Designing a minibinder against a bacterial cyclic nucleotide-binding domain

Target sequence: DDKVAFLSAHPIFREIDRDALTQLCQYAKTRKFRKGAVVFSKGDPGDRLLLVMSGTVKIGVSAASGRSTIFNLVAAGALFGEIAFLDGSARTADAVANTACEILTFDKRDFLPFMQSQPVLLMKFIELLCQRLRWV

Starting binder sequence: QPKLTKAQRAFKAFQKALKRAKTALEKFEDDDDDEDGADALIAAFSELWKVGVEAIEAALDDDDDELLEILKKYGLLLIF

Predicted starting complex, target first:
Amino acid sequence: DDKVAFLSAHPIFREIDRDALTQLCQYAKTRKFRKGAVVFSKGDPGDRLLLVMSGTVKIGVSAASGRSTIFNLVAAGALFGEIAFLDGSARTADAVANTACEILTFDKRDFLPFMQSQPVLLMKFIELLCQRLRWV
Amino acid sequence: QPKLTKAQRAFKAFQKALKRAKTALEKFEDDDDDEDGADALIAAFSELWKVGVEAIEAALDDDDDELLEILKKYGLLLIF
Repeated sequence: DDKVAFLSAHPIFREIDRDALTQLCQYAKTRKFRKGAVVFSKGDPGDRLLLVMSGTVKIGVSAASGRSTIFNLVAAGALFGEIAFLDGSARTADAVANTACEILTFDKRDFLPFMQSQPVLLMKFIELLCQRLRWV
Repeated sequence: QPKLTKAQRAFKAFQKALKRAKTALEKFEDDDDDEDGADALIAAFSELWKVGVEAIEAALDDDDDELLEILKKYGLLLIF
């Protein structure tokens, strides 16, 4: 109920048939993180796509000097981790819970066959990338 | 030739990656061949992300707070 309803309203997933979303949600795993918990670290395998259901996540990096920064804040409704997921690379940044968070995760092994069965999903990803590039 | 810092060199690389990504966007929008254009756009965006994070790291290493703040404004590009 909650997962399917959440995805049905999401800009990327909302055009996908509800029966297909129900099947996808059977593979989804809900993870809870307390404030300050590490969601993933730089160098980790990029084998999961993440969707914030509640709370916020800090995206940051530490340099060789030991200095660090937060360069983005991901809020409820946002996908993240998509770049490493799509191109097969390792995580290039750290993700740390800024507040208590509930995050929906999709394993690449489950999500890739779903994407292949739903060609519109890839086009929605591309449309959102286009919108982001146009605004800079 | 003026000597650029590590952060300045990395920022120039980021600007080039951004220009390439915008070119890929223009080609995708102009062309009916969505599959090849989509792959090119994904590759350009992936490169932009990696180069952008490298530039942030370089700015941190060089203690270049001005350049760091500029790069952080682009951070929204990298999240849906």

The target comes from a bacterial cyclic nucleotide-binding domain-containing protein. Its site combines a largely hydrophobic helical face (Ile126, Leu129, Leu133, bordered by Arg132 and Arg134) with strands and loops carrying Val61, Arg67, Phe71 and Thr92. The binder has 80 residues and three helices. Nothing here is measured in a lab: structures and outcomes alike are computed. Each round mutates the parent sequence, the best design so far, which is replaced only when predicted affinity increases.

Round 1 tests E29R+F45P, and predicted affinity decreases. In the parent, binder Glu29 forms a salt bridge with target Arg134, and binder Phe45 rests against target Leu129 and Leu133. The mutant cannot be placed reliably, so its contacts are unknown. Charge repulsion and a proline disrupting helix 2 are both plausible causes.

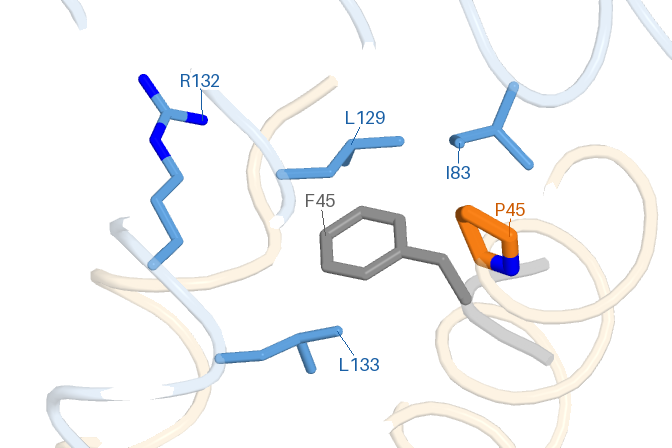
F45P near target Ile83, Leu129, Arg132 and Leu133, with the old side chain gray, the new one orange and target residues blue. Here and below, any dashes link polar atoms that lie close in one sampled model; some don't hold up in repeat predictions, and the text doesn't count them.

In round 2, L25E+K50Y leaves predicted affinity about the same. Binder Glu25 keeps leucine's contacts with target Cys130 and Leu133 and adds a salt bridge to Arg134. Binder Tyr50 gives up lysine's bridge to target Asp87 and leans on Thr92. Gain and loss may cancel.

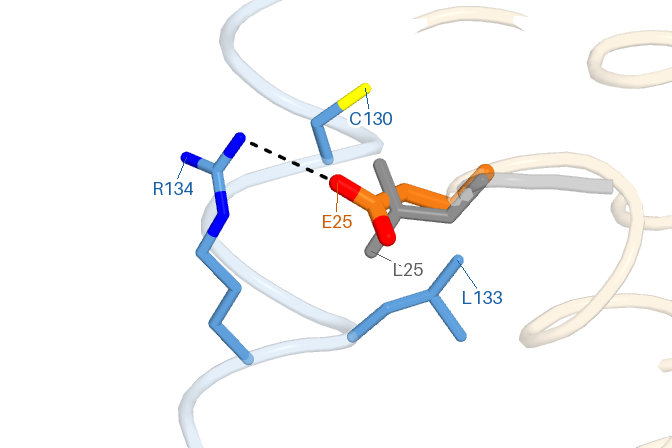
L25E beside target Cys130, Leu133 and Arg134.

Round 3 brings I42P+E57Q+L78W, with little change in predicted affinity. Binder Pro42 still meets target Ile126 and adds Leu129, while binder Gln57 replaces a salt bridge to target Lys42 with a hydrogen bond and also bonds to the Ser62 backbone. Neither residue at binder position 78 makes lasting contact.

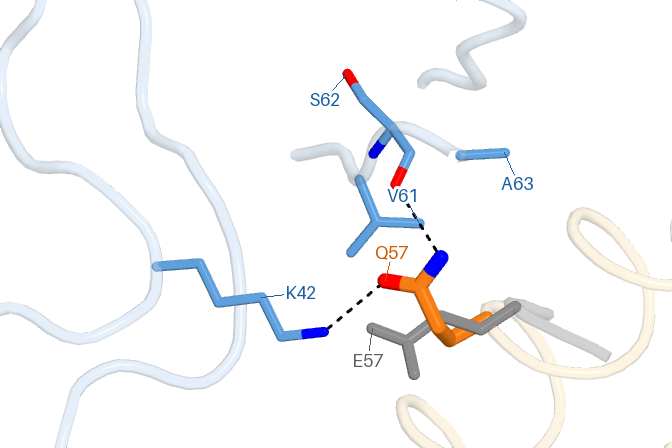
E57Q among target Lys42, Val61, Ser62 and Ala63.

With L25E+L76S in round 4, predicted affinity increases, and both mutations enter the parent sequence. Binder Glu25 again lies against target Cys130 and Leu133, and binder Ser76, like the leucine before it, only grazes target Asn72 and Arg132. Binder Trp49 loses target Phe71 and Thr92. These contacts do not explain the gain, although later models of this parent lineage show Glu25 paired with target Arg134.

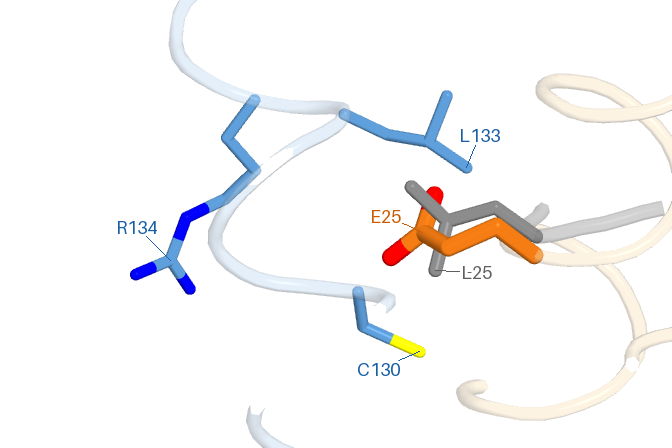
L25E with target Cys130, Leu133 and Arg134.

Round 5 combines W49A+K50L+L77H. Predicted affinity increases, and all three are carried forward. Binder Trp49 had lain against target Glu82, Ile83 and Leu129, whereas alanine just brushes Thr92. Binder Leu50 trades the bridge to target Asp87 for contact with Thr92, and binder His77 leaves target Arg132 and Leu133 for Trp135, keeping Val136. Removing the bulky tryptophan may let the helices settle differently, but no mutation is isolated.

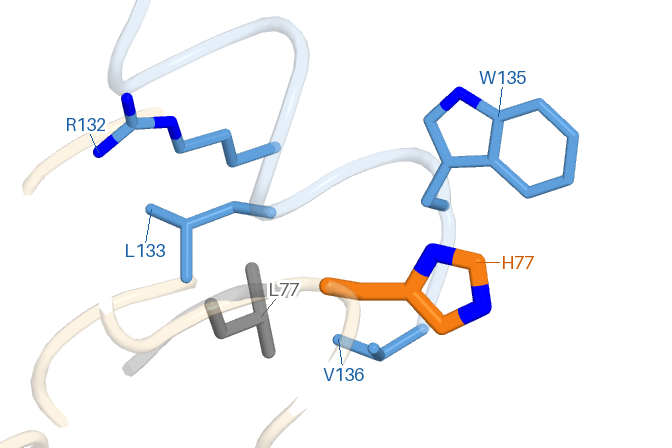
L77H near target Arg132, Leu133, Trp135 and Val136.

For F28S+F45M in round 6, predicted affinity decreases. Binder Phe28 covers target Met123 and Ile126, and serine is too small to do the same. Binder Met45 keeps target Ile83, Leu129 and Leu133 but loses Arg132. Reduced hydrophobic coverage is a likely cause.

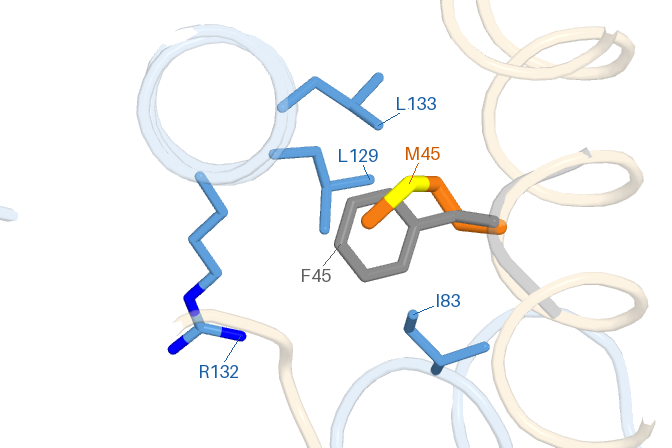
F45M facing target Ile83, Leu129, Arg132 and Leu133.

Round 7 tries E25A+L50K, and predicted affinity holds steady. Binder Ala25 loses the bridge to target Arg134 and hardly reaches Cys130 or Leu133, while binder Lys50 only skims target Thr92. Neither parent side chain seems essential.

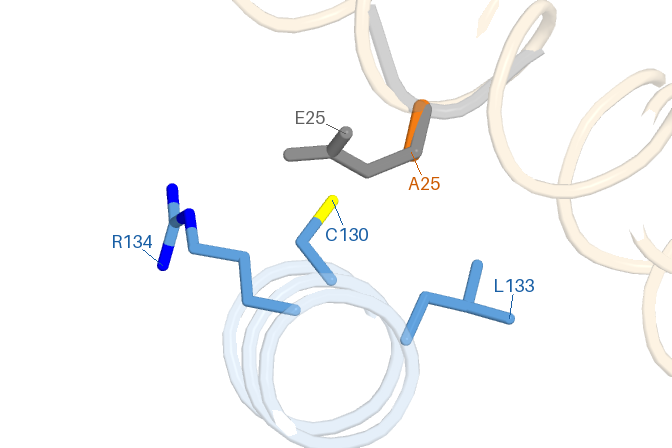
E25A beside target Cys130, Leu133 and Arg134.

In round 8, K22I+F45M+S76Y decreases predicted affinity sharply. Binder Lys22 hydrogen bonds to the backbone of target Val136, which the isoleucine side chain cannot do, and Ile22 meets Leu133 instead. Binder Met45 loses target Ile83 and Arg132, and binder Tyr76 loses a backbone hydrogen bond to target Asn72. The losses may add up across all three helices.

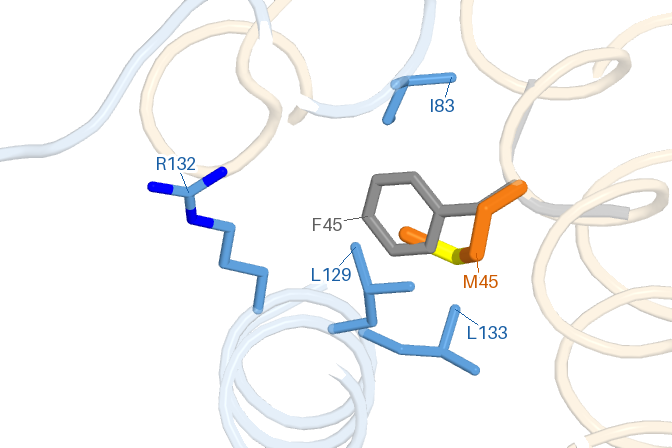
F45M with target Ile83, Leu129, Arg132 and Leu133.

Round 9 introduces V53T+G75L, and predicted affinity increases, making this the parent sequence. Threonine is shaped much like valine, so binder Thr53 keeps target Val61, Phe71 and Thr92, while its hydroxyl allows a hydrogen bond to the Thr92 backbone. Binder Leu75 sets a hydrophobic side chain against target Phe71, which glycine scarcely reached. Either or both could account for the gain.

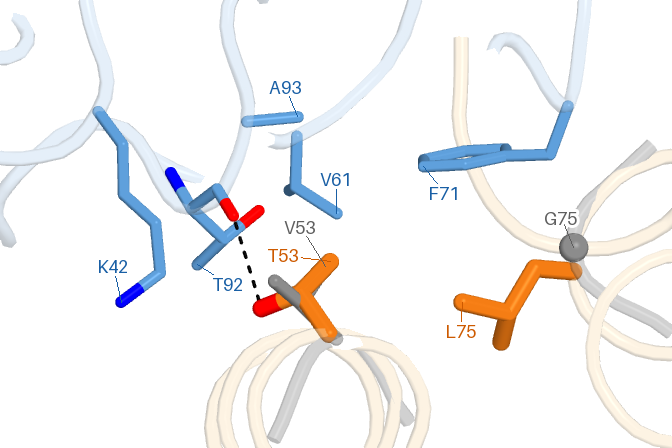
V53T and G75L around target Val61, Phe71 and Thr92.

E25D+L78F follows in round 10, where predicted affinity decreases. Binder Asp25 retains all of glutamate's partners. Binder Leu78, now seated against target Arg132 and Val136, hydrogen bonds to Arg132 through its backbone. Phenylalanine shifts that bond to target Asn72 and exchanges Val136 for Leu133, while binder Phe45 loses target Ile83 and Arg132. The ring may crowd this region.

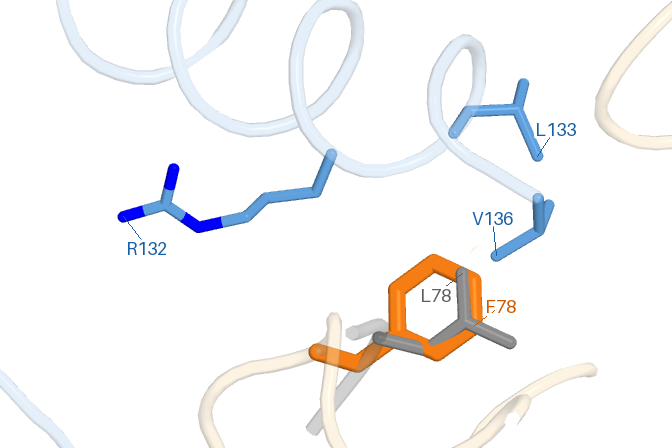
L78F near target Arg132, Leu133 and Val136.

Round 11 tests E57K+D63N with no clear shift in predicted affinity. Binder Lys57 puts a positive charge beside target Lys42, but binder Glu54 takes over the salt bridge, perhaps compensating. Binder Asn63 holds target Arg67 by a hydrogen bond in place of a salt bridge.

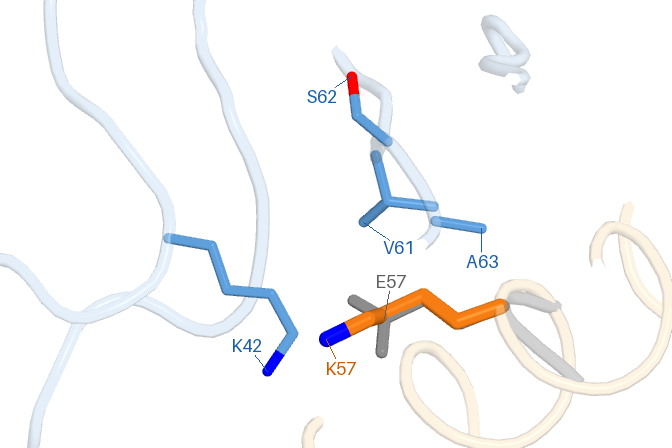
E57K among target Lys42, Val61, Ser62 and Ala63.

In round 12, A43S+I56L+E57K leaves predicted affinity essentially unchanged. Binder Glu54 again pairs with target Lys42 in place of binder Glu57. Binder Leu56 keeps target Val61 and Phe71 and adds Thr69, and binder Ser43 comes just within reach of target Asp87.

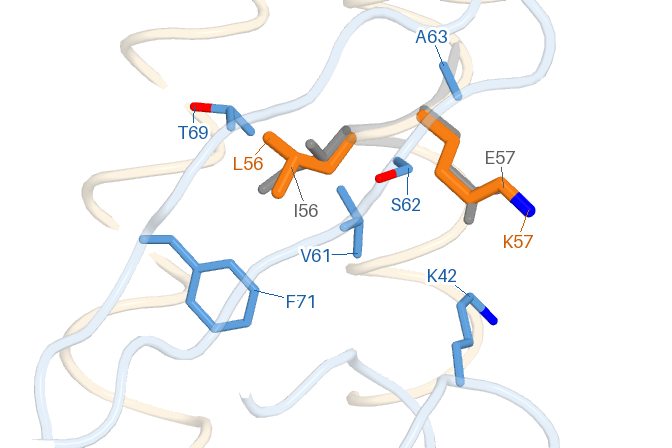
E57K and I56L near target Lys42, Val61, Thr69 and Phe71.

Predicted affinity decreases with L18F+F28W+E57H in round 13. Binder Phe18 moves from target Val136 to Leu133, and binder Lys22 also lets go of Val136. Binder Trp28 keeps phenylalanine's partners. Binder His57 loses the bridge to target Lys42, with no substitute appearing. Weaker attachment at both ends of the site may be responsible.

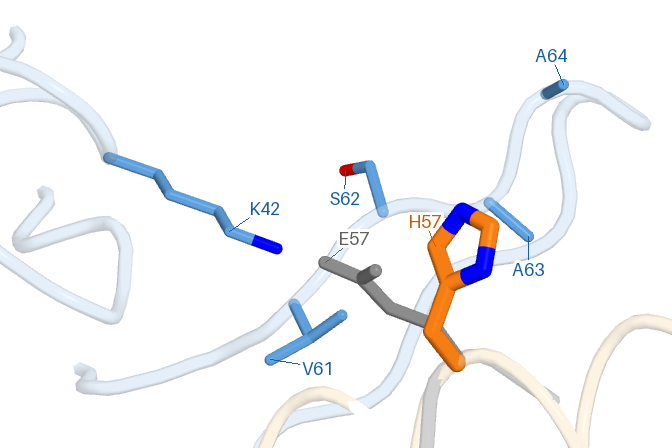
E57H beside target Lys42, Val61 and Ala63.

Round 14 makes L75N+L78T, and predicted affinity decreases steeply. Binder Asn75 still touches target Phe71, but a polar amide is a poorer match for the ring. Binder Thr78 loses both the packing and the backbone hydrogen bond with target Arg132 and only grazes Val136. Together, these leucines appear to help anchor helix 3.

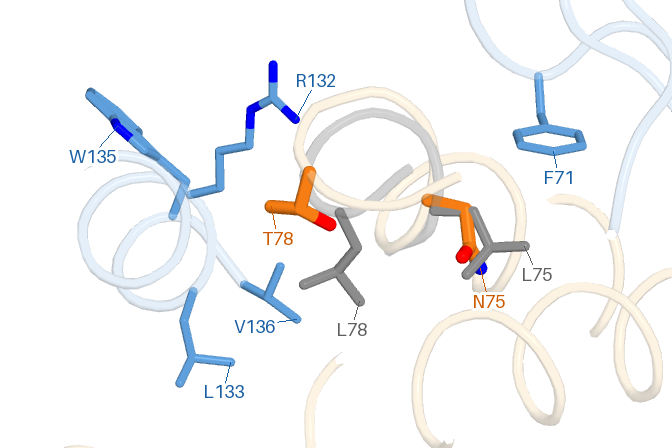
L78T and L75N near target Phe71, Arg132 and Val136.

After F45E+S76K+I79V in round 15, predicted affinity is about level. Binder Glu45 keeps only target Leu129 and Leu133, and binder Lys76 preserves the backbone bond to target Asn72. Binder Val79 moves from target Phe71 and Ile83 to Glu82, Leu129 and Arg132, possibly filling in for the missing ring. Loss of Phe45 alone therefore need not explain the declines with methionine.

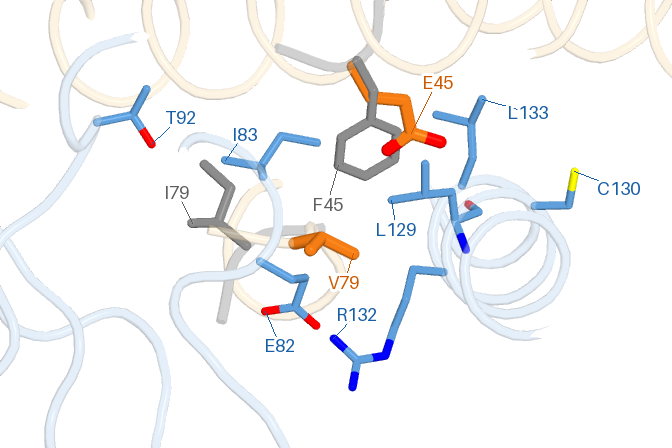
I79V and F45E near target Glu82, Ile83, Leu129, Arg132 and Leu133.

Round 16 applies E57D+L60I+K72A, giving a large decrease in predicted affinity. Binder Asp57 keeps the bridge to target Lys42 but loses Val61 and Ala63. Binder Ile60 loses target Ser68, Thr69 and a backbone hydrogen bond to Arg67. Binder Ala72 cannot make lysine's hydrogen bond to target Thr69 and hardly reaches Phe71. The grip on the strands probably loosens as a whole.

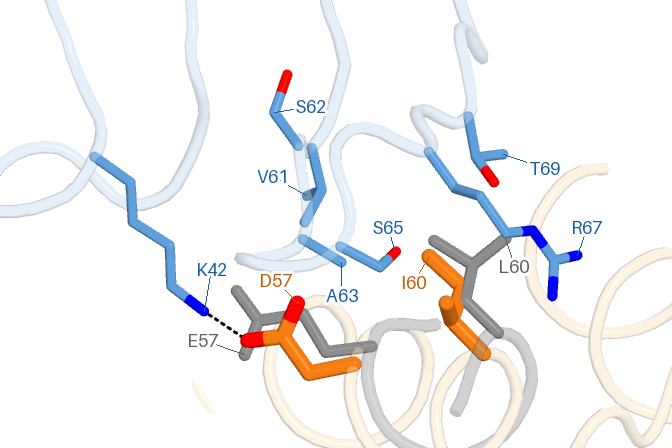
L60I and E57D near target Lys42, Val61, Ala63, Arg67 and Thr69.

In round 17, D33E+D61E makes no real difference to predicted affinity. Binder position 33 loses a glancing contact with target Met123. Binder Glu61 exchanges aspartate's hydrogen bonds to target Ser65 for contact with Ala63, suggesting those bonds are dispensable.

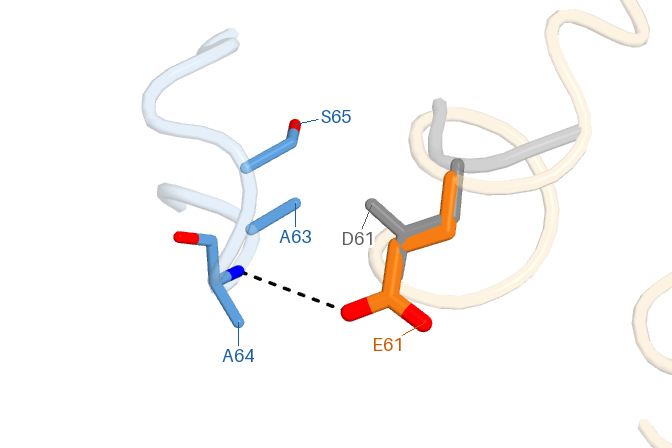
D61E beside target Ala63, Ala64 and Ser65.

The best design is the one from round 9, carrying L25E+W49A+K50L+V53T+G75L+L76S+L77H. Its modelled interface is confident, and its predicted affinity is far above that of the start.

Final binder sequence: QPKLTKAQRAFKAFQKALKRAKTAEEKFEDDDDDEDGADALIAAFSELALVGTEAIEAALDDDDDELLEILKKYLSHLIF

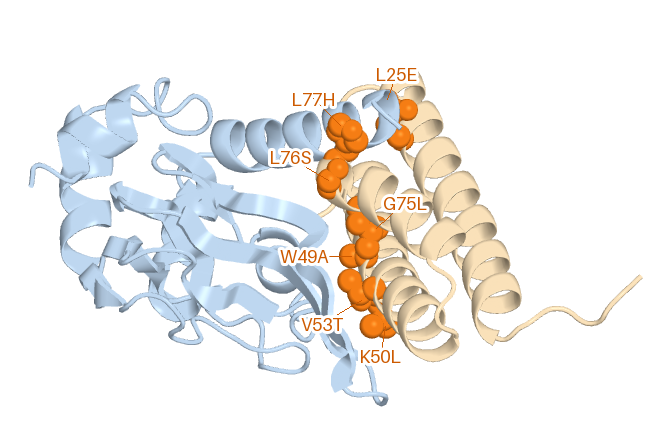
The final complex, with the target pale blue, the binder pale orange and side chains that differ from the start as orange spheres.

The predictions favor a binder that holds both parts of the site, though every lesson comes from combined mutations. On the target's helical face, they favor hydrophobic cover from binder Phe28 and Phe45, leucine at 78 against target Arg132, and lysine at 22 reaching target Val136. On the strands, they favor a small residue at binder position 49, threonine at 53, leucine at 60 and 75, and lysine at 72. Binder position 57 tolerates the long side chains glutamate, glutamine and lysine, while 25, 50, 61 and 63 also accept substitutions.

The predictions argue against proline at binder position 45 together with arginine at 29, against a small polar residue at 28 together with methionine at 45, and against phenylalanine or threonine at 78 once that position engages the target. Above all, they disfavor giving up packing and hydrogen bonds at several anchors at once.